Q: What surface does the binder cover on this target, a DUF4352 domain-containing protein from Enterococcus?

A: Mostly loops, along with a short helix and a little strand, where exposed hydrophobic side chains lie among acidic and polar ones. The binder, a 64-residue minibinder, meets it mainly with two helices.

Q: Here is the target sequence: MDRAEYSANFSEDWNGLTTNINKVVIVELSDDEIEMQGLENKYDVQVYFEITNNSDMDFDTYPDQATMVVEGQQIEAEMFLSDSIGGEILSGVTKEGIVTFSVPKIEDVSNVSNIRLKWSASYDIENYDEDNYKDFDVTFDLTK

And the starting binder: MKLTEEERQAIKSLREEYEEKREKVPKRTREPNLKETLKIDEEARKRFAELISPILERIWEEEQ

Predicted complex (target, then binder):
Amino acid sequence: MDRAEYSANFSEDWNGLTTNINKVVIVELSDDEIEMQGLENKYDVQVYFEITNNSDMDFDTYPDQATMVVEGQQIEAEMFLSDSIGGEILSGVTKEGIVTFSVPKIEDVSNVSNIRLKWSASYDIENYDEDNYKDFDVTFDLTK
Amino acid sequence: MKLTEEERQAIKSLREEYEEKREKVPKRTREPNLKETLKIDEEARKRFAELISPILERIWEEEQ
Repeated sequence: MDRAEYSANFSEDWNGLTTNINKVVIVELSDDEIEMQGLENKYDVQVYFEITNNSDMDFDTYPDQATMVVEGQQIEAEMFLSDSIGGEILSGVTKEGIVTFSVPKIEDVSNVSNIRLKWSASYDIENYDEDNYKDFDVTFDLTK
Repeated sequence: MKLTEEERQAIKSLREEYEEKREKVPKRTREPNLKETLKIDEEARKRFAELISPILERIWEEEQ
């Protein structure tokens, strides 16, 4: 197993919902680890989310259903390998956890410069008169 | 980690069942589909944990 840990300094606030991504870990899996996952991909990309609801509203957010682009590959988050941080986040609550992507090929786990992530958040979605839905689509640098 | 053939097939079957359930969710551009997929995912996580826990315990005991 080969492993590289990166800093990512992503922080965005949307109507009091603050999403931080401060760490990304990229792992080359052993054959035994691949077999235990029940998959065939050799690499995991692990994205560390911290999400805080600083507002008076309740939000829904779905980072554990994110899409990632890395080295020209479009990968959906792997539910079985991710923490359950998606869904409702009540006023005043912080959730944190790892969202994992099972990736077929990484050229060099120690030399990945960026990733792109897409996920969503919303509040009060029955009110069609408000701009209450956010599609996050962000590319951020990975540094050591 | 040395999975038995039965254990390996159980993991694959669980993943296949999950993928089939996810494919049946109607595609929409708004959040209702994401909540429905969340429910499917939470059920799958529970079943996966229940499947994996005794496998890990067996492997641990055999390596003692």

What is the evidence for each mutant?

A: All structures and binding effects here are computed, not measured in an experiment. Each mutant is built on and compared with the incumbent, the best binder so far.

Q: What does R15M/R45H do, with one mutation in each helix?

A: Computed binding falls sharply. Binder R15 originally pairs with target E78, hydrogen-bonds to the backbone of Q37 and lies against G38, L39 and F80. Binder R45 pairs with target D64 and bonds to the backbone of M79 and S82. The mutant cannot be placed reliably, so its contacts are unknown and the blame cannot be divided.

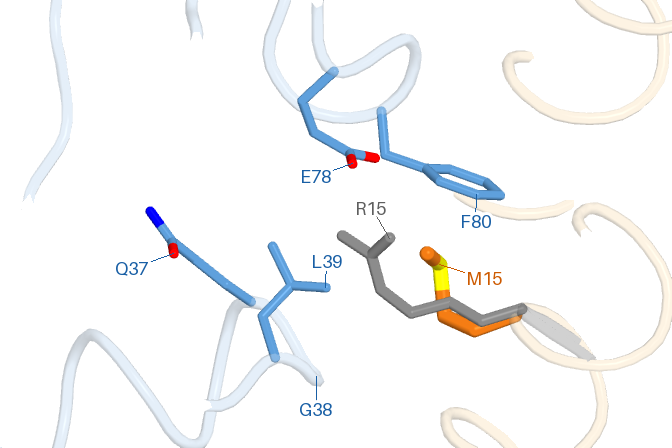
R15M, overlaid on the earlier pose near target Q37, E78 and F80, with the old side chain gray, the new one orange and target residues blue. These views use one predicted model apiece and draw its polar contacts as dashes; the description keeps to bonds found in a majority of the models.

Q: And R15I alone?

A: A large predicted loss, again with no dependable pose. Isoleucine can supply neither the salt bridge to target E78 nor the side-chain hydrogen bond to Q37's backbone, which suggests that hydrophobic bulk cannot replace this arginine.

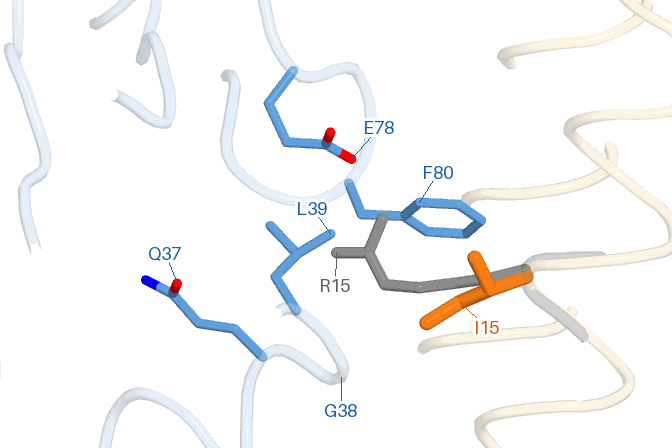
R15I, overlaid on the earlier pose near target Q37, L39, E78 and F80.

Q: What about L38N, in the second helix?

A: Computed binding goes up, and this mutant becomes the incumbent. Leucine touches target Y62 and G86, while asparagine keeps only Y62. A smaller polar group may suit this loop edge, but the contacts do not explain the gain.

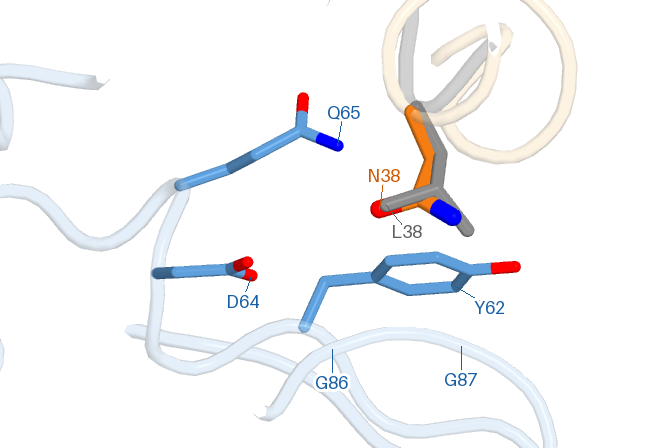
L38N beside target Y62, D64, Q65 and G86.

Q: How does L14W/T37Y fare?

A: It brings a predicted loss. Tryptophan, in the first helix, retains leucine's contact with target F80, while tyrosine, in the second, rests against target Q65 without threonine's hydrogen bond. Binder Y18 also loses target M79, and binder A44 loses F80. The added bulk may disturb the fit, though either mutation could be responsible.

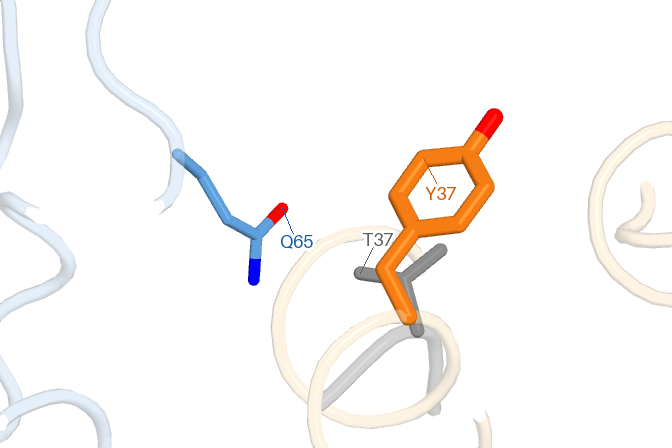
T37Y beside target Q65.

Q: What comes of E31R/F48W, both in the second helix?

A: A large predicted gain, making this the incumbent. Binder E31 has no stable partner by this stage, whereas arginine reaches target Y133. Tryptophan keeps phenylalanine's contact with target F80 and adds Q37. A positive charge plausibly suits this acidic target, and a broader ring covers more surface, but their shares cannot be separated.

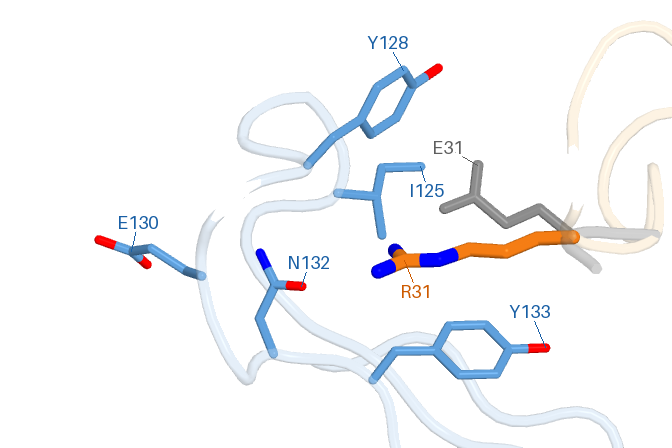
E31R near target Y128, E130, N132 and Y133.

Q: What happens with L3H/N38M?

A: Computed binding drops steeply. Histidine, in the binder's opening loop, touches target E35 and M36 as leucine does, and methionine adds target G87 to Y62. However, binder L34, K35 and E42 lose polar links to target Q65, D60 and S84, respectively. The second helix may be sitting less well, though neither mutation is tested alone.

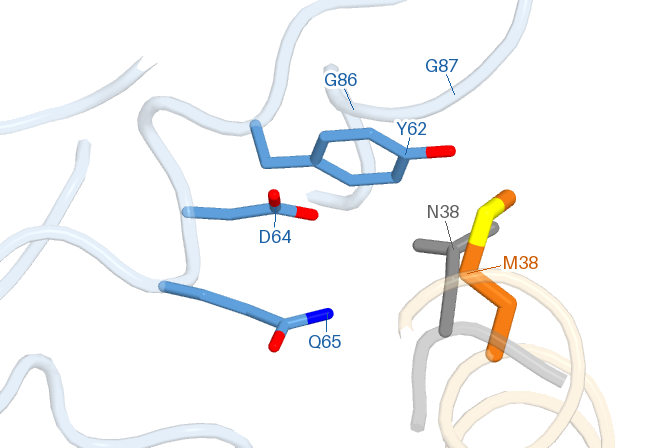
N38M near target Y62, G86 and G87.

Q: And L34P, in the second helix?

A: Predicted binding goes down. Proline preserves both the contact with target Y62 and the backbone hydrogen bond to Q65, so the contacts offer no explanation. Its rigid ring and missing amide hydrogen may strain the helix.

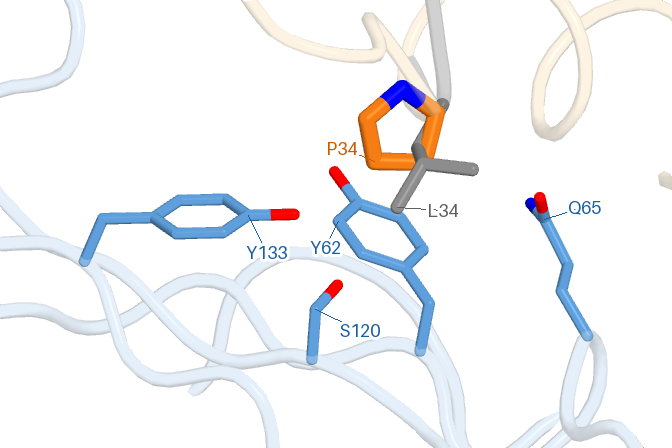
L34P near target Y62 and Q65.

Q: What does T37I/D41N do, one helical turn apart?

A: It gives a predicted gain and becomes the incumbent. Isoleucine replaces the hydrogen bond to target Q65 with nonpolar contact. Aspartate lies against target M79, whereas asparagine only grazes D64, Q65 and M79, and binder R22 and A44 now reach M79. Removing a negative charge near target D64 may help, but the result belongs to the pair.

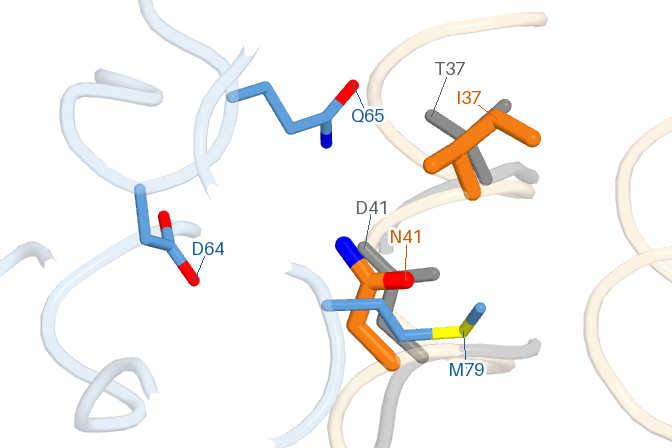
T37I/D41N beside target D64, Q65 and M79.

Q: How about R15D?

A: The predicted loss is large. Of arginine's target partners, aspartate retains only F80, giving up the E78 salt bridge and the bond to Q37's backbone. Binder Y18 also comes away from target M79 and F80. A short acid seems poorly matched to a site that offers hydrogen-bond acceptors and a negative charge.

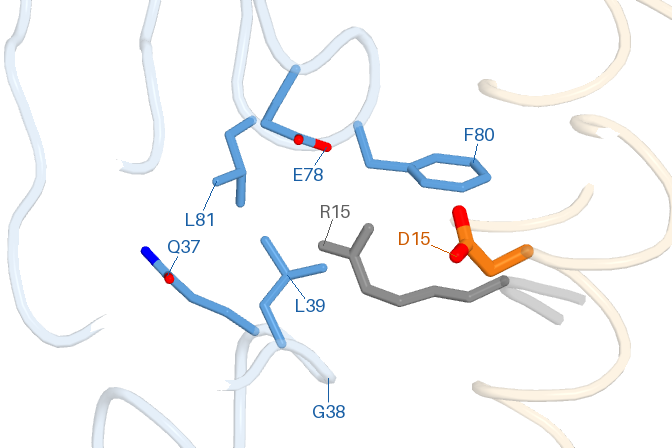
R15D near target Q37, E78 and F80.

Q: And Y18L/W48M, one in each helix?

A: Computed binding goes down a long way. Leucine still meets target M79 and F80, but methionine keeps only F80 of tryptophan's partners, losing Q37 and L81. Neighboring binder residues also lose contact with target M79 and F80. Broad aromatic rings probably cover this patch better, though both are removed together.

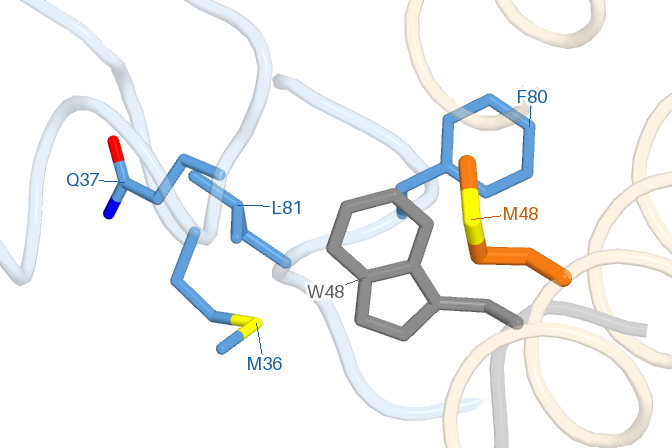
W48M near target Q37, F80 and L81.

Q: What is the result for R15E/L34F?

A: A large predicted loss. Glutamate touches target G38 and F80 but lacks arginine's polar bonds. Phenylalanine keeps leucine's interactions and adds contact with target Q65 and S120. Given the single mutants at binder position 15, the missing arginine is the likelier cause.

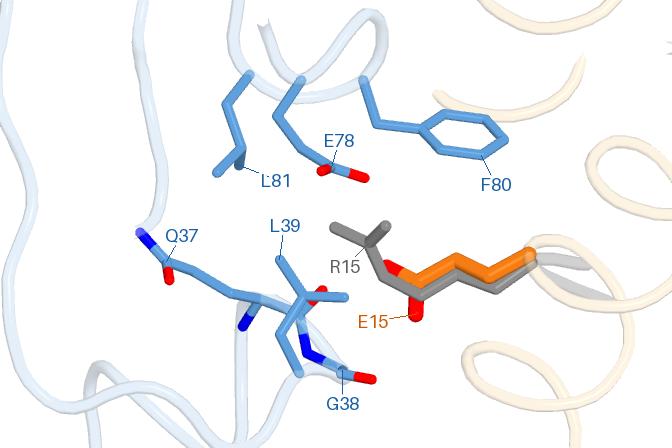
R15E near target Q37, G38, E78 and F80.

Q: What about L34I/I37Y?

A: Computed binding is essentially unchanged, so the incumbent stays. Isoleucine at 34 keeps target Y62 and the backbone bond to Q65, and also leans against Q65, which tyrosine at 37 only brushes. This stretch seems to allow some variation, unless the two effects cancel.

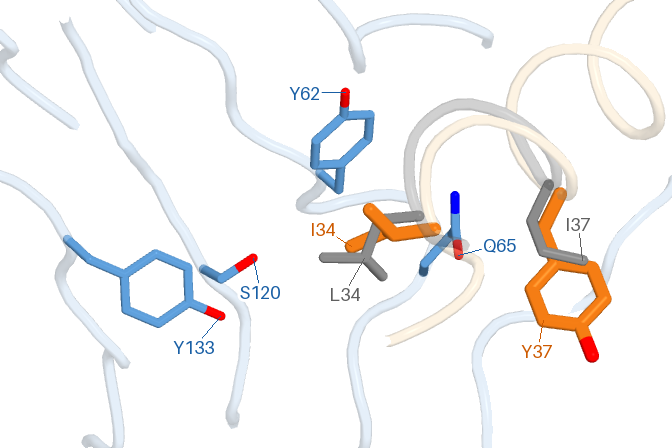
L34I/I37Y near target Y62, Q65 and S120.

Q: How does L14N do?

A: There is a predicted loss. Leucine sits against target F80, while asparagine hardly reaches it, and binder R45 loses contact with that ring too. A polar amide is probably a poor cover for an exposed aromatic side chain.

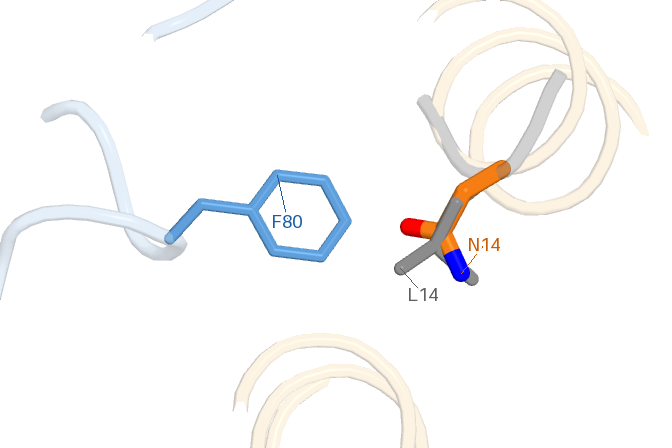
L14N beside target F80.

Q: And M1S/N38H?

A: Predicted binding holds about level, and neither mutation is kept. At the binder's tip, serine trades methionine's contact with target D32 for a hydrogen bond to E35. Histidine retains target Y62 and adds G87. The new contacts bring no net benefit.

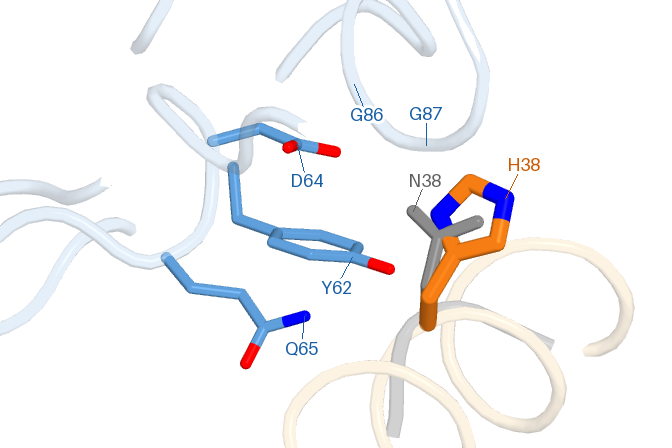
N38H near target Y62, G86 and G87.

Q: What does L3E/R45A do?

A: Computed binding declines. Glutamate keeps leucine's contacts but puts a negative charge beside target E35. Alanine just skims target S84, abandoning arginine's salt bridge to D64 and its hydrogen bonds to S84 and the backbone of M79 and S82. Both repulsion and the lost network could contribute.

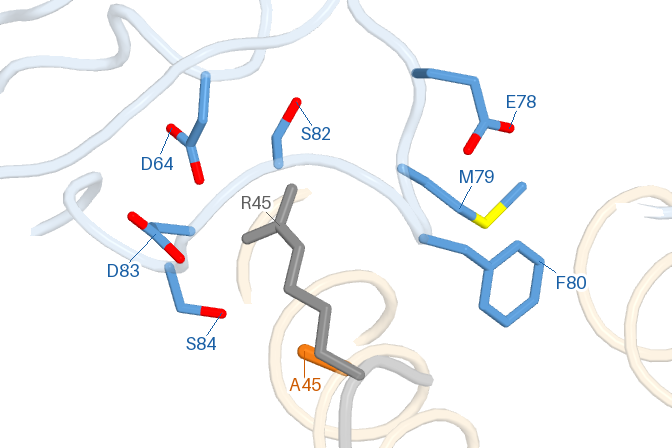
R45A near target D64, M79, S82 and S84.

Q: What about L14V?

A: No appreciable predicted change, and leucine stays. Valine still reaches target F80. Set beside asparagine, this suggests that nonpolar contact matters more here than leucine's exact length.

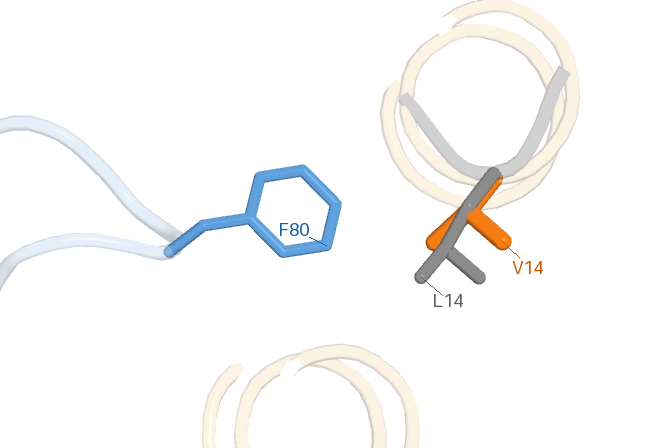
L14V beside target F80.

Q: And K35Q/E42R, both in the second helix?

A: Computed binding stays about the same, leaving the incumbent in place. Lysine and glutamine alike make only glancing contact near target Y62. Arginine forms hydrogen bonds that glutamate lacks, to the backbone of target S84 and G86, but it also approaches the positive K95, which may offset them.

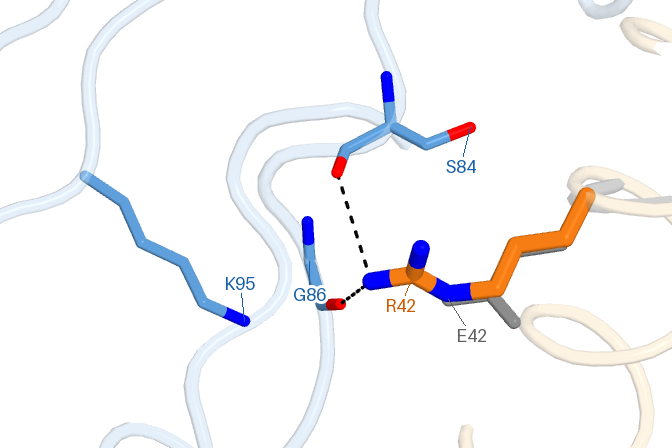
E42R near target S84, G86 and K95.

Q: How does Y18E fare?

A: It produces a predicted loss. Tyrosine spans target M79 and F80, whereas glutamate touches only F80. Binder L14 and R22 also lose their contacts with that pair. A charged group likely suits this hydrophobic patch less well than a ring.

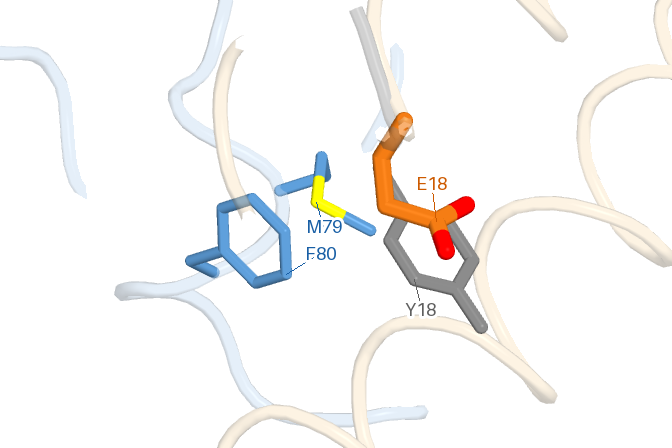
Y18E beside target M79 and F80.

Q: What happens with N41Y/A44V?

A: Computed binding falls heavily. Tyrosine presses against target Q65 and M79, which asparagine only grazes, and valine keeps alanine's contacts with M79 and F80. Nearby, binder R45 loses its contact with target F80 and its hydrogen bond to S84. Crowding by either larger side chain is a plausible cause.

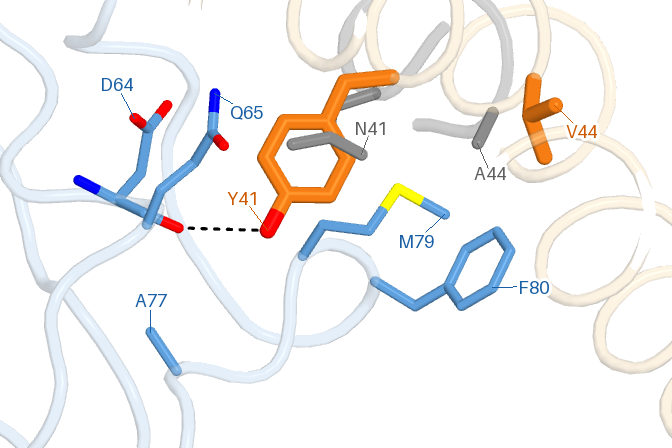
N41Y/A44V near target D64, Q65, M79 and F80.

Q: Which design comes out best overall?

A: The one carrying E31R/T37I/L38N/D41N/F48W, with a confidently modelled interface and a large predicted gain over the start. Its sequence is: MKLTEEERQAIKSLREEYEEKREKVPKRTRRPNLKEINKINEEARKRWAELISPILERIWEEEQ

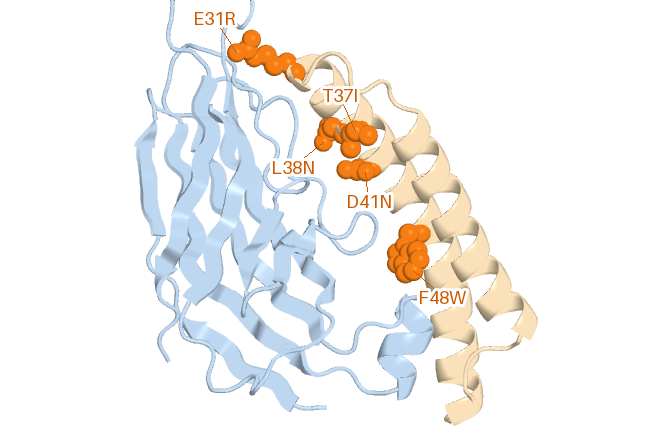
The final complex, with the target pale blue, the binder pale orange and side chains that differ from the start as orange spheres.

Q: What does this target want from a binder?

A: The predictions favor nonpolar cover for target M79 and F80, flanked by arginines that meet acidic side chains and backbone oxygens. Binder R15, reaching target E78 and Q37, has the clearest support, since every replacement tried brings a large predicted loss. Binder R45 plays a similar role at target D64, though it is only replaced alongside other mutations.

Around that patch, they favor leucine or valine at binder position 14, tyrosine at 18 and tryptophan at 48. Near target Y62 and Q65, they favor an aliphatic residue at binder position 34 and asparagine over leucine at 38. Binder R31, I37 and N41 belong to the best design, but like W48 they arrive in paired mutations.

The predictions disfavor acids at binder positions 15 and 18, a small polar residue at 14, proline at 34, and enlarging 41 and 44 together. Extra contacts alone do not ensure a predicted gain.